# Changing a minibinder against FliN, one residue at a time

The binder covers a long stretch of exposed β-strand edges and neighbouring hydrophobic side chains on FliN, a flagellar motor switch protein from Rhodospirillaceae. All structures and outcomes here are computed, and no affinity has been measured.

Target sequence: MASEPSTKDRKQAVYNVPVEIAVVLGKANLRVNQLLKLGRGAVVELERKTSEPVEIFANDILVARGEVVITEGDKIGVTLTELVKSYNQFR

Starting design, an 86-residue minibinder: SERERPVELLGDPRPEAIFEFQDDGYAEITFELVGRVDGLPEEGVLVLDVPAEQFGIARRDPPSDRAFARARAAAFRAEVRRRLAR

The two are predicted to dock like this:
């Protein structure tokens, strides 16, 4: 059980293998009745601490945590602040 | 950061709301920005091309710190695919 293909899979020829990532901004709990209001420009507040980082998943695997920043043109970006790799993947 | 490699998306990320309905009349909603990239982002800076104003992310010093607190209906694409049938 070696073959830790991590660097070799990212060969130069493979931008045509898109990877879906998800940046989890936060969660909210709503009652079903409140869901009926979402079609009216509703605003949903997320439950998130002031300095809690956001999590980034790639292929359903948590790969990083980051901090939301505002980039050029008032757009969202995420600066990785912590790399989360599986510790048992040193091989 | 160790490997300052900007990761450019293959298009605009999409704001998604994933609904999970519970038996007690509540729904847990997870808000995500989903996008696609060429290659696996390992580290560095992930650059998203989504207007921050659309999600209320403008600053970091608001009193409660929910700088991202709003999902407007126009940008809110809910995917309700759970348990509504049975």
């Amino acid at each position: 059980m070696a073959s830790e293909p991590s660097t070799k899979d990212r060969k130069q020829a493979v931008y045509n293998v898109p990877v879906e990532i998800a940046v989890v901004l936060g969660k909210a709990n709503l009652r079903v009745n409140q869901l009926l209001k979402l079609g009216r420009g509703a605003v949903v507040e997320l439950e998130r601490k002031t300095s809690e980082p956001v999590e980034i998943f790639a292929n359903d695997i948590l790969v990083a945590r980051g901090e939301v920043v505002i980039t050029e043109g008032d757009k969202i970006g995420v600066t990785l602040t912590e790399l989360v790799k599986s510790y048992n993947q040193f091989r | 950061s160790e490997r300052e490699r900007p990761v450019e998306l293959l298009g605009d990320p999409r704001p998604e709301a994933i609904f999970e309905f519970q038996d007690d009349g509540y729904a847990e909603i997870t808000f995500e920005l989903v996008g696609r990239v060429d290659g696996l982002p390992e580290e560095g800076v992930l650059v998203l091309d989504v207007p921050a104003e659309q999600f209320g992310i403008a600053r970091r010093d608001p009193p409660s710190d929910r700088a991202f607190a709003r999902a407007r209906a126009a940008a809110f694409r809910a995917e309700v695919r759970r348990r509504l049938a049975r």

Each round makes one change to the incumbent, the best design so far.

## Glu42→Arg

The binder's loop residue Glu42 only brushes target Leu83. How is predicted binding affected by arginine here?

Negatively, by a large margin. No reliable bound arrangement emerges. Charge reversal may be responsible, but so light a contact does not explain the loss.

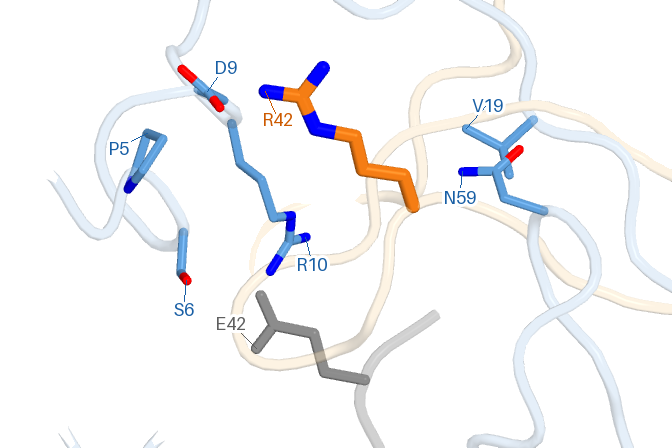
Glu42→Arg with target Asp9, Arg10 and Val19; close-ups show the old side chain in gray, the new in orange and target residues in blue. Each close-up shows one of several predicted models, with close polar atoms joined by dashes; the description keeps to bonds found in a majority of the models.

## Glu53→Pro

Glu53, in a binder loop, makes no lasting contact with FliN. Does proline improve the fit?

No, predicted binding is essentially unchanged, and the incumbent stays. Proline grazes target Asp74, while binder Leu10 and Arg36 gain contacts. This peripheral position probably contributes little with either residue.

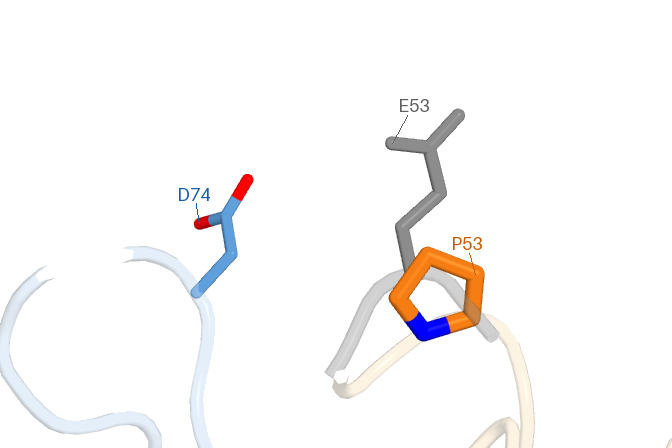
Glu53→Pro with target Asp74.

## Tyr26→Pro

Tyr26, in the binder's second strand, rests against target Arg31 and hydrogen-bonds to it. How would you characterise the effect of proline?

Very unfavourable: predicted binding suffers, and the model cannot place the binder with confidence. Proline removes the aromatic side chain and a backbone NH, and probably distorts the strand where it pairs with FliN.

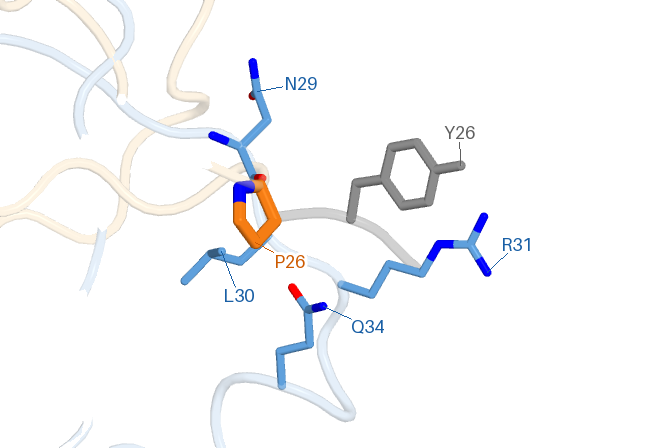
Tyr26→Pro with target Asn29, Leu30, Arg31 and Gln34.

## Leu46→Met

Leu46, in the binder's third strand, touches target Ile21 and forms a backbone hydrogen bond with target Val78. Is predicted binding gained or reduced with methionine?

Reduced. Methionine keeps both interactions and adds contact with target Ile56 and Val78, so the contacts do not explain the decline. Its flexible chain may cost more to immobilise than branched leucine.

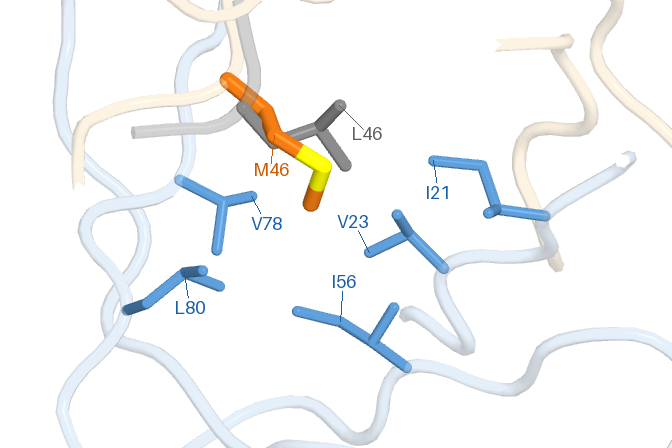
Leu46→Met with target Ile21, Ile56 and Val78.

## Phe21→Tyr

Phe21, in the binder's first strand, lies against target Val32. What does tyrosine do to predicted binding?

It weakens it severely, leaving no dependable complex. The added hydroxyl may be buried among nonpolar groups without a hydrogen-bond partner.

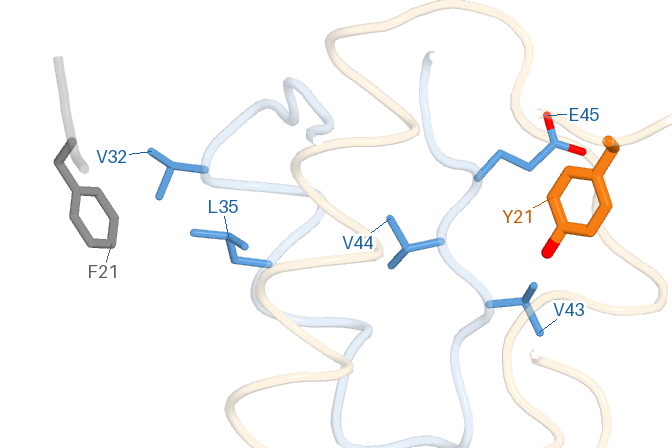
Phe21→Tyr with target Val32, Leu35 and Val43.

## Asp49→Glu

The binder's loop residue Asp49 forms a salt bridge with target Lys75. Does glutamate improve complementarity?

No, predicted binding stays about level, and the incumbent stands. Glutamate touches target Thr71 and Lys75 without the salt bridge. Binder Gly44 and Leu48 lose backbone bonds to FliN, while binder Arg66 gains a salt bridge with target Glu45. These shifts may roughly cancel.

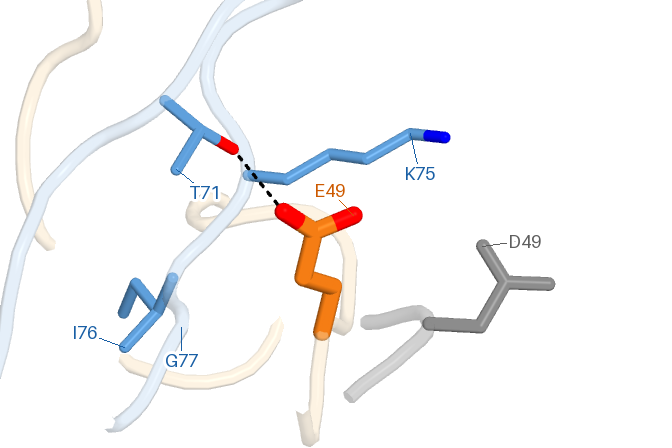
Asp49→Glu with target Thr71, Lys75 and Ile76.

## Ile29→Tyr

Ile29, in the binder's second strand, pairs its backbone with target Ala28 and nestles against target Leu30 and Leu35. What effect would you expect from tyrosine?

A strongly unfavourable one: the prediction no longer settles on a bound structure. A long ring with a polar tip probably cannot fit the hydrophobic space that isoleucine fills.

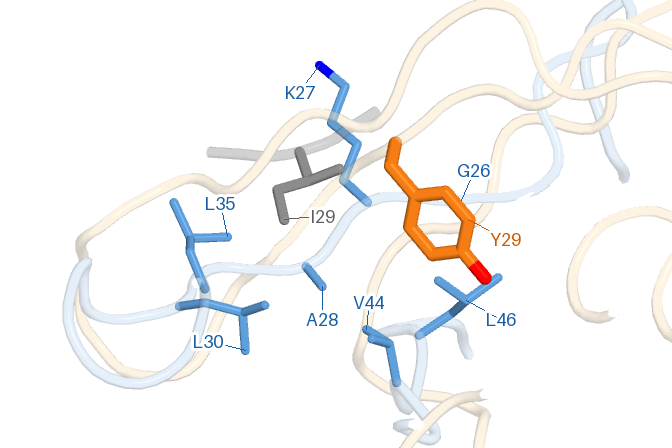
Ile29→Tyr with target Ala28, Leu30 and Leu35.

## Phe68→Lys

Phe68, in the binder's fourth strand, just reaches target Leu46. Does lysine gain or reduce predicted binding?

It reduces it. Lysine finds no steady partner and the binder shifts, with its Ile57 leaving target Val68 and its Phe76 leaving target Leu38. The ring may have helped indirectly, by supporting the binder's own shape.

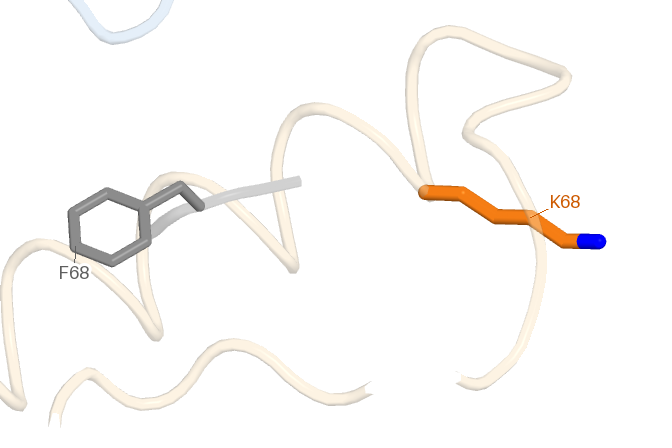
Phe68→Lys, with no target residue close enough to be drawn.

## Leu48→Lys

The binder's loop residue Leu48 meets target Ile76 through both its side chain and a backbone hydrogen bond. How does predicted binding respond to lysine?

Very negatively, with no trustworthy placement of the binder. Burying a charge against this hydrophobic patch is the likely cost.

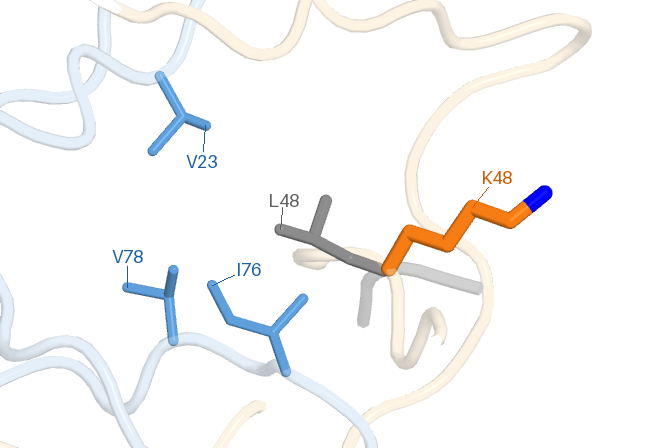
Leu48→Lys with target Val23, Ile76 and Val78.

## Ala69→Val

Ala69, in the binder's fourth strand, lightly touches target Val43, Val44 and Leu46. Does valine make a better match?

Yes, predicted binding improves, and this design becomes the incumbent. Valine forms a backbone hydrogen bond with target Val44 and sits against target Leu46. Its β-branched side chain favours strand geometry and adds nonpolar surface, probably securing the pairing along this edge.

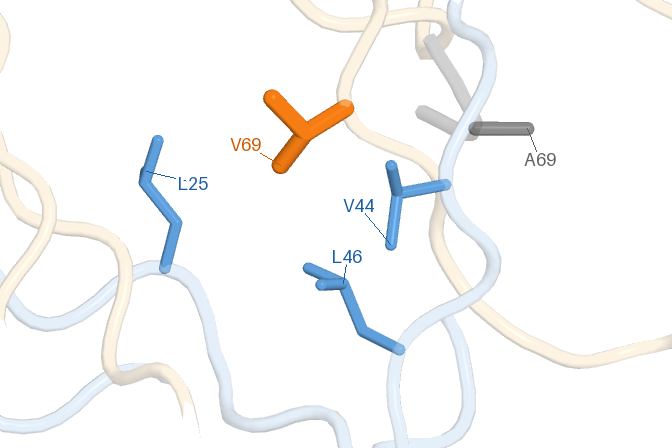
Ala69→Val with target Leu25, Val44 and Leu46.

## Phe76→Leu

Phe76, in the binder's helix, leans on target Leu38. How would you characterise the effect of leucine?

Favourable: predicted binding improves, and Leu76 joins Val69 in the incumbent. Leucine keeps the same partner. Binder Ala67 gains contact with target Arg48, while binder Phe19 and Arg66 lose contacts. A smaller side chain may let the helix settle better, though the contacts give no clear explanation.

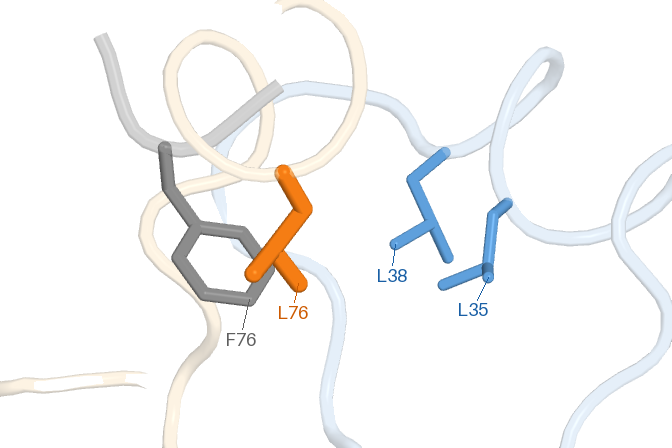
Phe76→Leu with target Leu35 and Leu38.

## Gly39→Asp

Gly39, in a binder loop, has no consistent partner on FliN. Is predicted binding gained or reduced with aspartate?

Gained, and the incumbent now carries Asp39 too. Aspartate forms a salt bridge with target Arg91, and neighbouring binder Leu40 adds a backbone hydrogen bond to that arginine. The charge pair plausibly anchors the loop to FliN's C-terminal end.

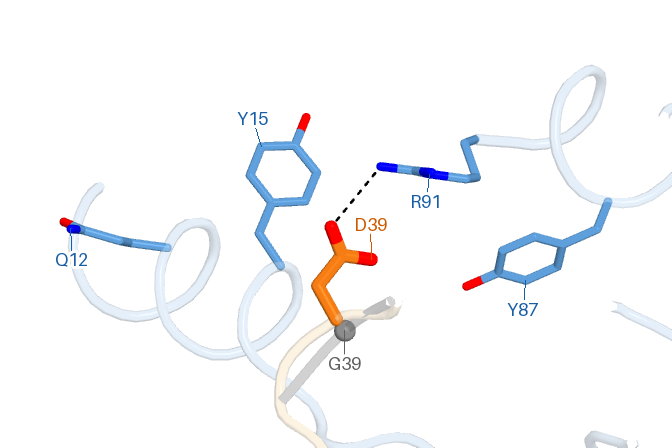
Gly39→Asp with target Gln12, Tyr15, Tyr87 and Arg91.

## Glu32→Val

Glu32, in the binder's second strand, lies across target Val24. How is predicted binding affected by valine?

Negatively. Valine still touches target Val24, but binder Val34 loses target Ala22, and binder Asp49 loses its backbone bond to target Ile76. Valine's liking for strands is evidently insufficient here, and the local contact does not explain why.

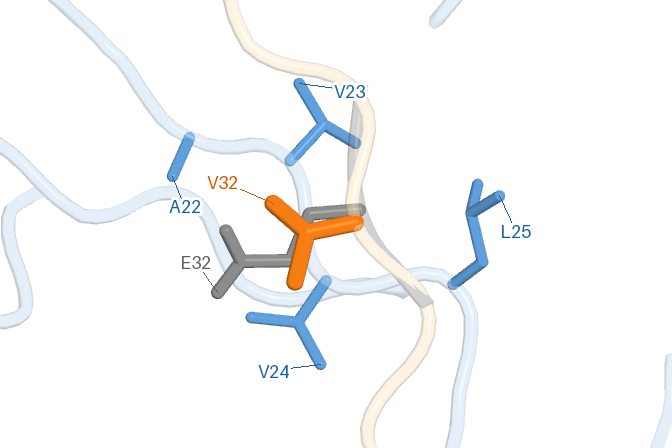
Glu32→Val with target Ala22, Val23, Val24 and Leu25.

## Phe31→Ile

Phe31, in the binder's second strand, bonds through its backbone to target Leu25 and Gly26, while its ring reaches target Val44 and Leu46. Does isoleucine improve complementarity?

No, predicted binding worsens sharply. The backbone bonds survive, but the side-chain contacts disappear, as does binder Glu28's salt bridge with target Lys27. Isoleucine is probably too short to span this pocket.

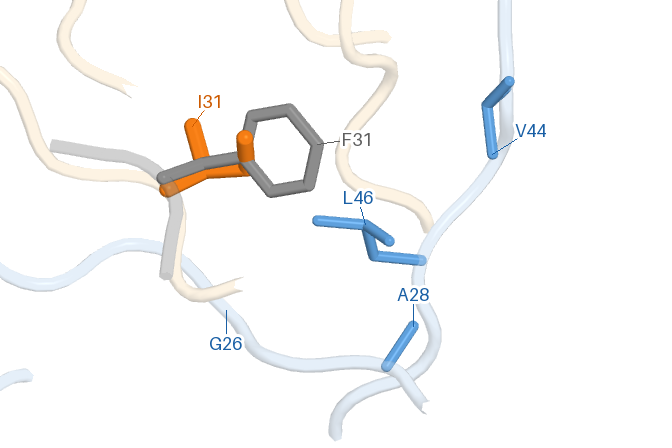
Phe31→Ile with target Gly26, Ala28, Val44 and Leu46.

## Asp65→Val

The binder's loop residue Asp65 touches target Lys49 and pairs its backbone with target Thr50. What sort of effect does valine have?

A highly unfavourable one on predicted binding. Val65 instead bonds to target Val44 and touches target Leu46, the partners of binder Val69 in the incumbent. Binder Leu40 also loses its bond to target Arg91. This suggests that the segment slips out of register, drawing the new valine into the hydrophobic site.

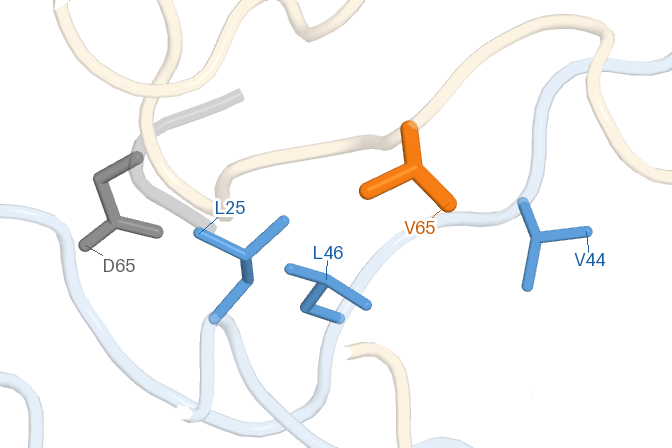
Asp65→Val with target Leu25, Val44 and Leu46.

## Phe19→Tyr

Phe19, in the binder's first strand, now only skims target Leu35. Does predicted binding rise or fall with tyrosine?

It falls. Tyrosine makes no lasting target contact, binder Val50 leaves target Ile76, and the binder's contacts with target Glu45 rearrange. The hydroxyl may disturb the binder's own packing, since so faint a lost contact explains little.

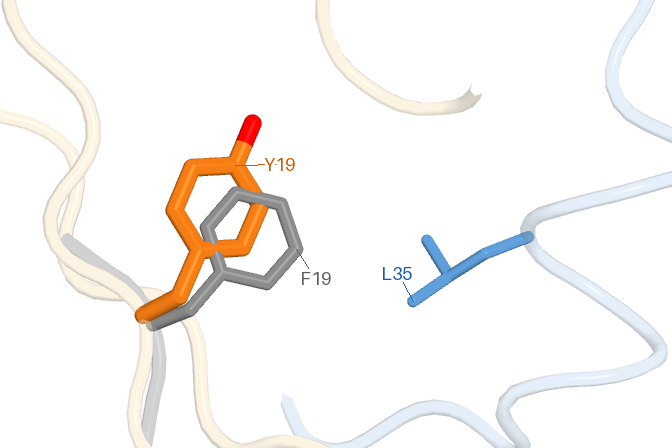
Phe19→Tyr with target Leu35.

## Ala27→Ser

Ala27, in the binder's second strand, pairs its backbone with target Leu30. How does serine affect predicted binding?

Very negatively: no convincing complex is modelled. Serine could make the same backbone bond, so the likely problem is a polar hydroxyl in tight, nonpolar surroundings.

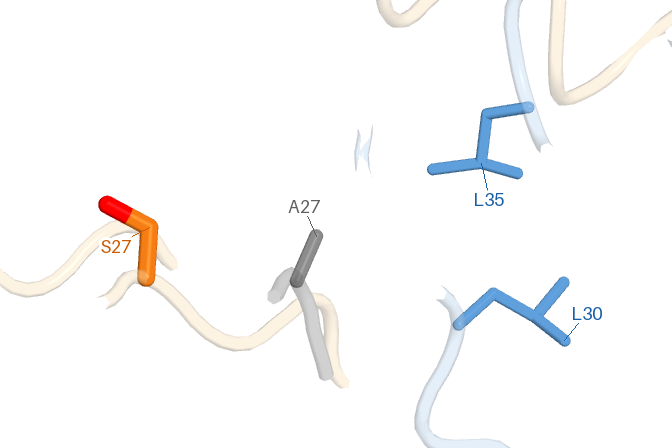
Ala27→Ser with target Leu30 and Leu35.

## The best design and what the predictions favour

The best design carries Ala69→Val, Phe76→Leu and Gly39→Asp. It is predicted to bind far better than the starting design, with a confidently modelled interface.

Final sequence: SERERPVELLGDPRPEAIFEFQDDGYAEITFELVGRVDDLPEEGVLVLDVPAEQFGIARRDPPSDRAFVRARAAALRAEVRRRLAR

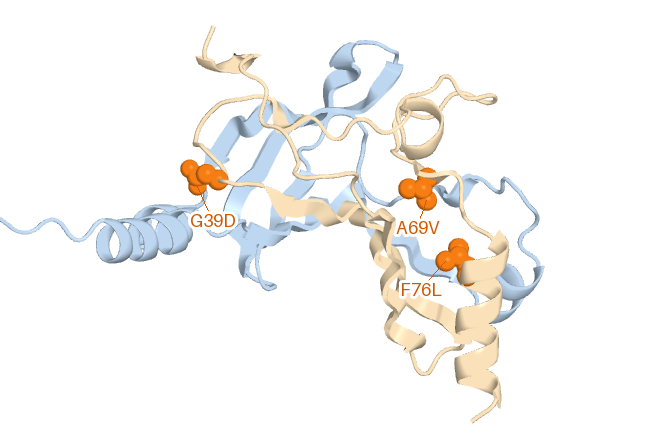
The whole final complex, with FliN in pale blue, the binder in pale orange and side chains that differ from the start as orange spheres.

The predictions favour a binder that pairs with FliN's strand edges. Binder residues 25–37 run along target Val19–Val32, residues 44–52 follow target Asp74–Leu80, and residues 65–71 track target Ala42–Thr50.

Along these edges, side chains need the appropriate size and polarity. On the binder, the predictions favour Phe31 reaching target Val44 and Leu46, Val69 beside target Leu46, Ile29 against target Leu35, and a small nonpolar Ala27. Leucine suits binder positions 46 and 48, facing target Ile21 and Ile76, and position 76, facing target Leu38. Phenylalanine is preferred to the replacements tried at binder positions 19, 21 and 68.

Around this hydrophobic centre, the predictions favour binder Asp39 paired with target Arg91, Tyr26 against target Arg31, and retaining the acidic residues at 32, 42 and 65. Binder positions 49 and 53 tolerate the changes tried. The things to avoid are hydroxyls or charges in nonpolar sites, proline in the paired strand, a shorter side chain at binder position 31, and a hydrophobic loop residue that could pull the strand pairing out of register.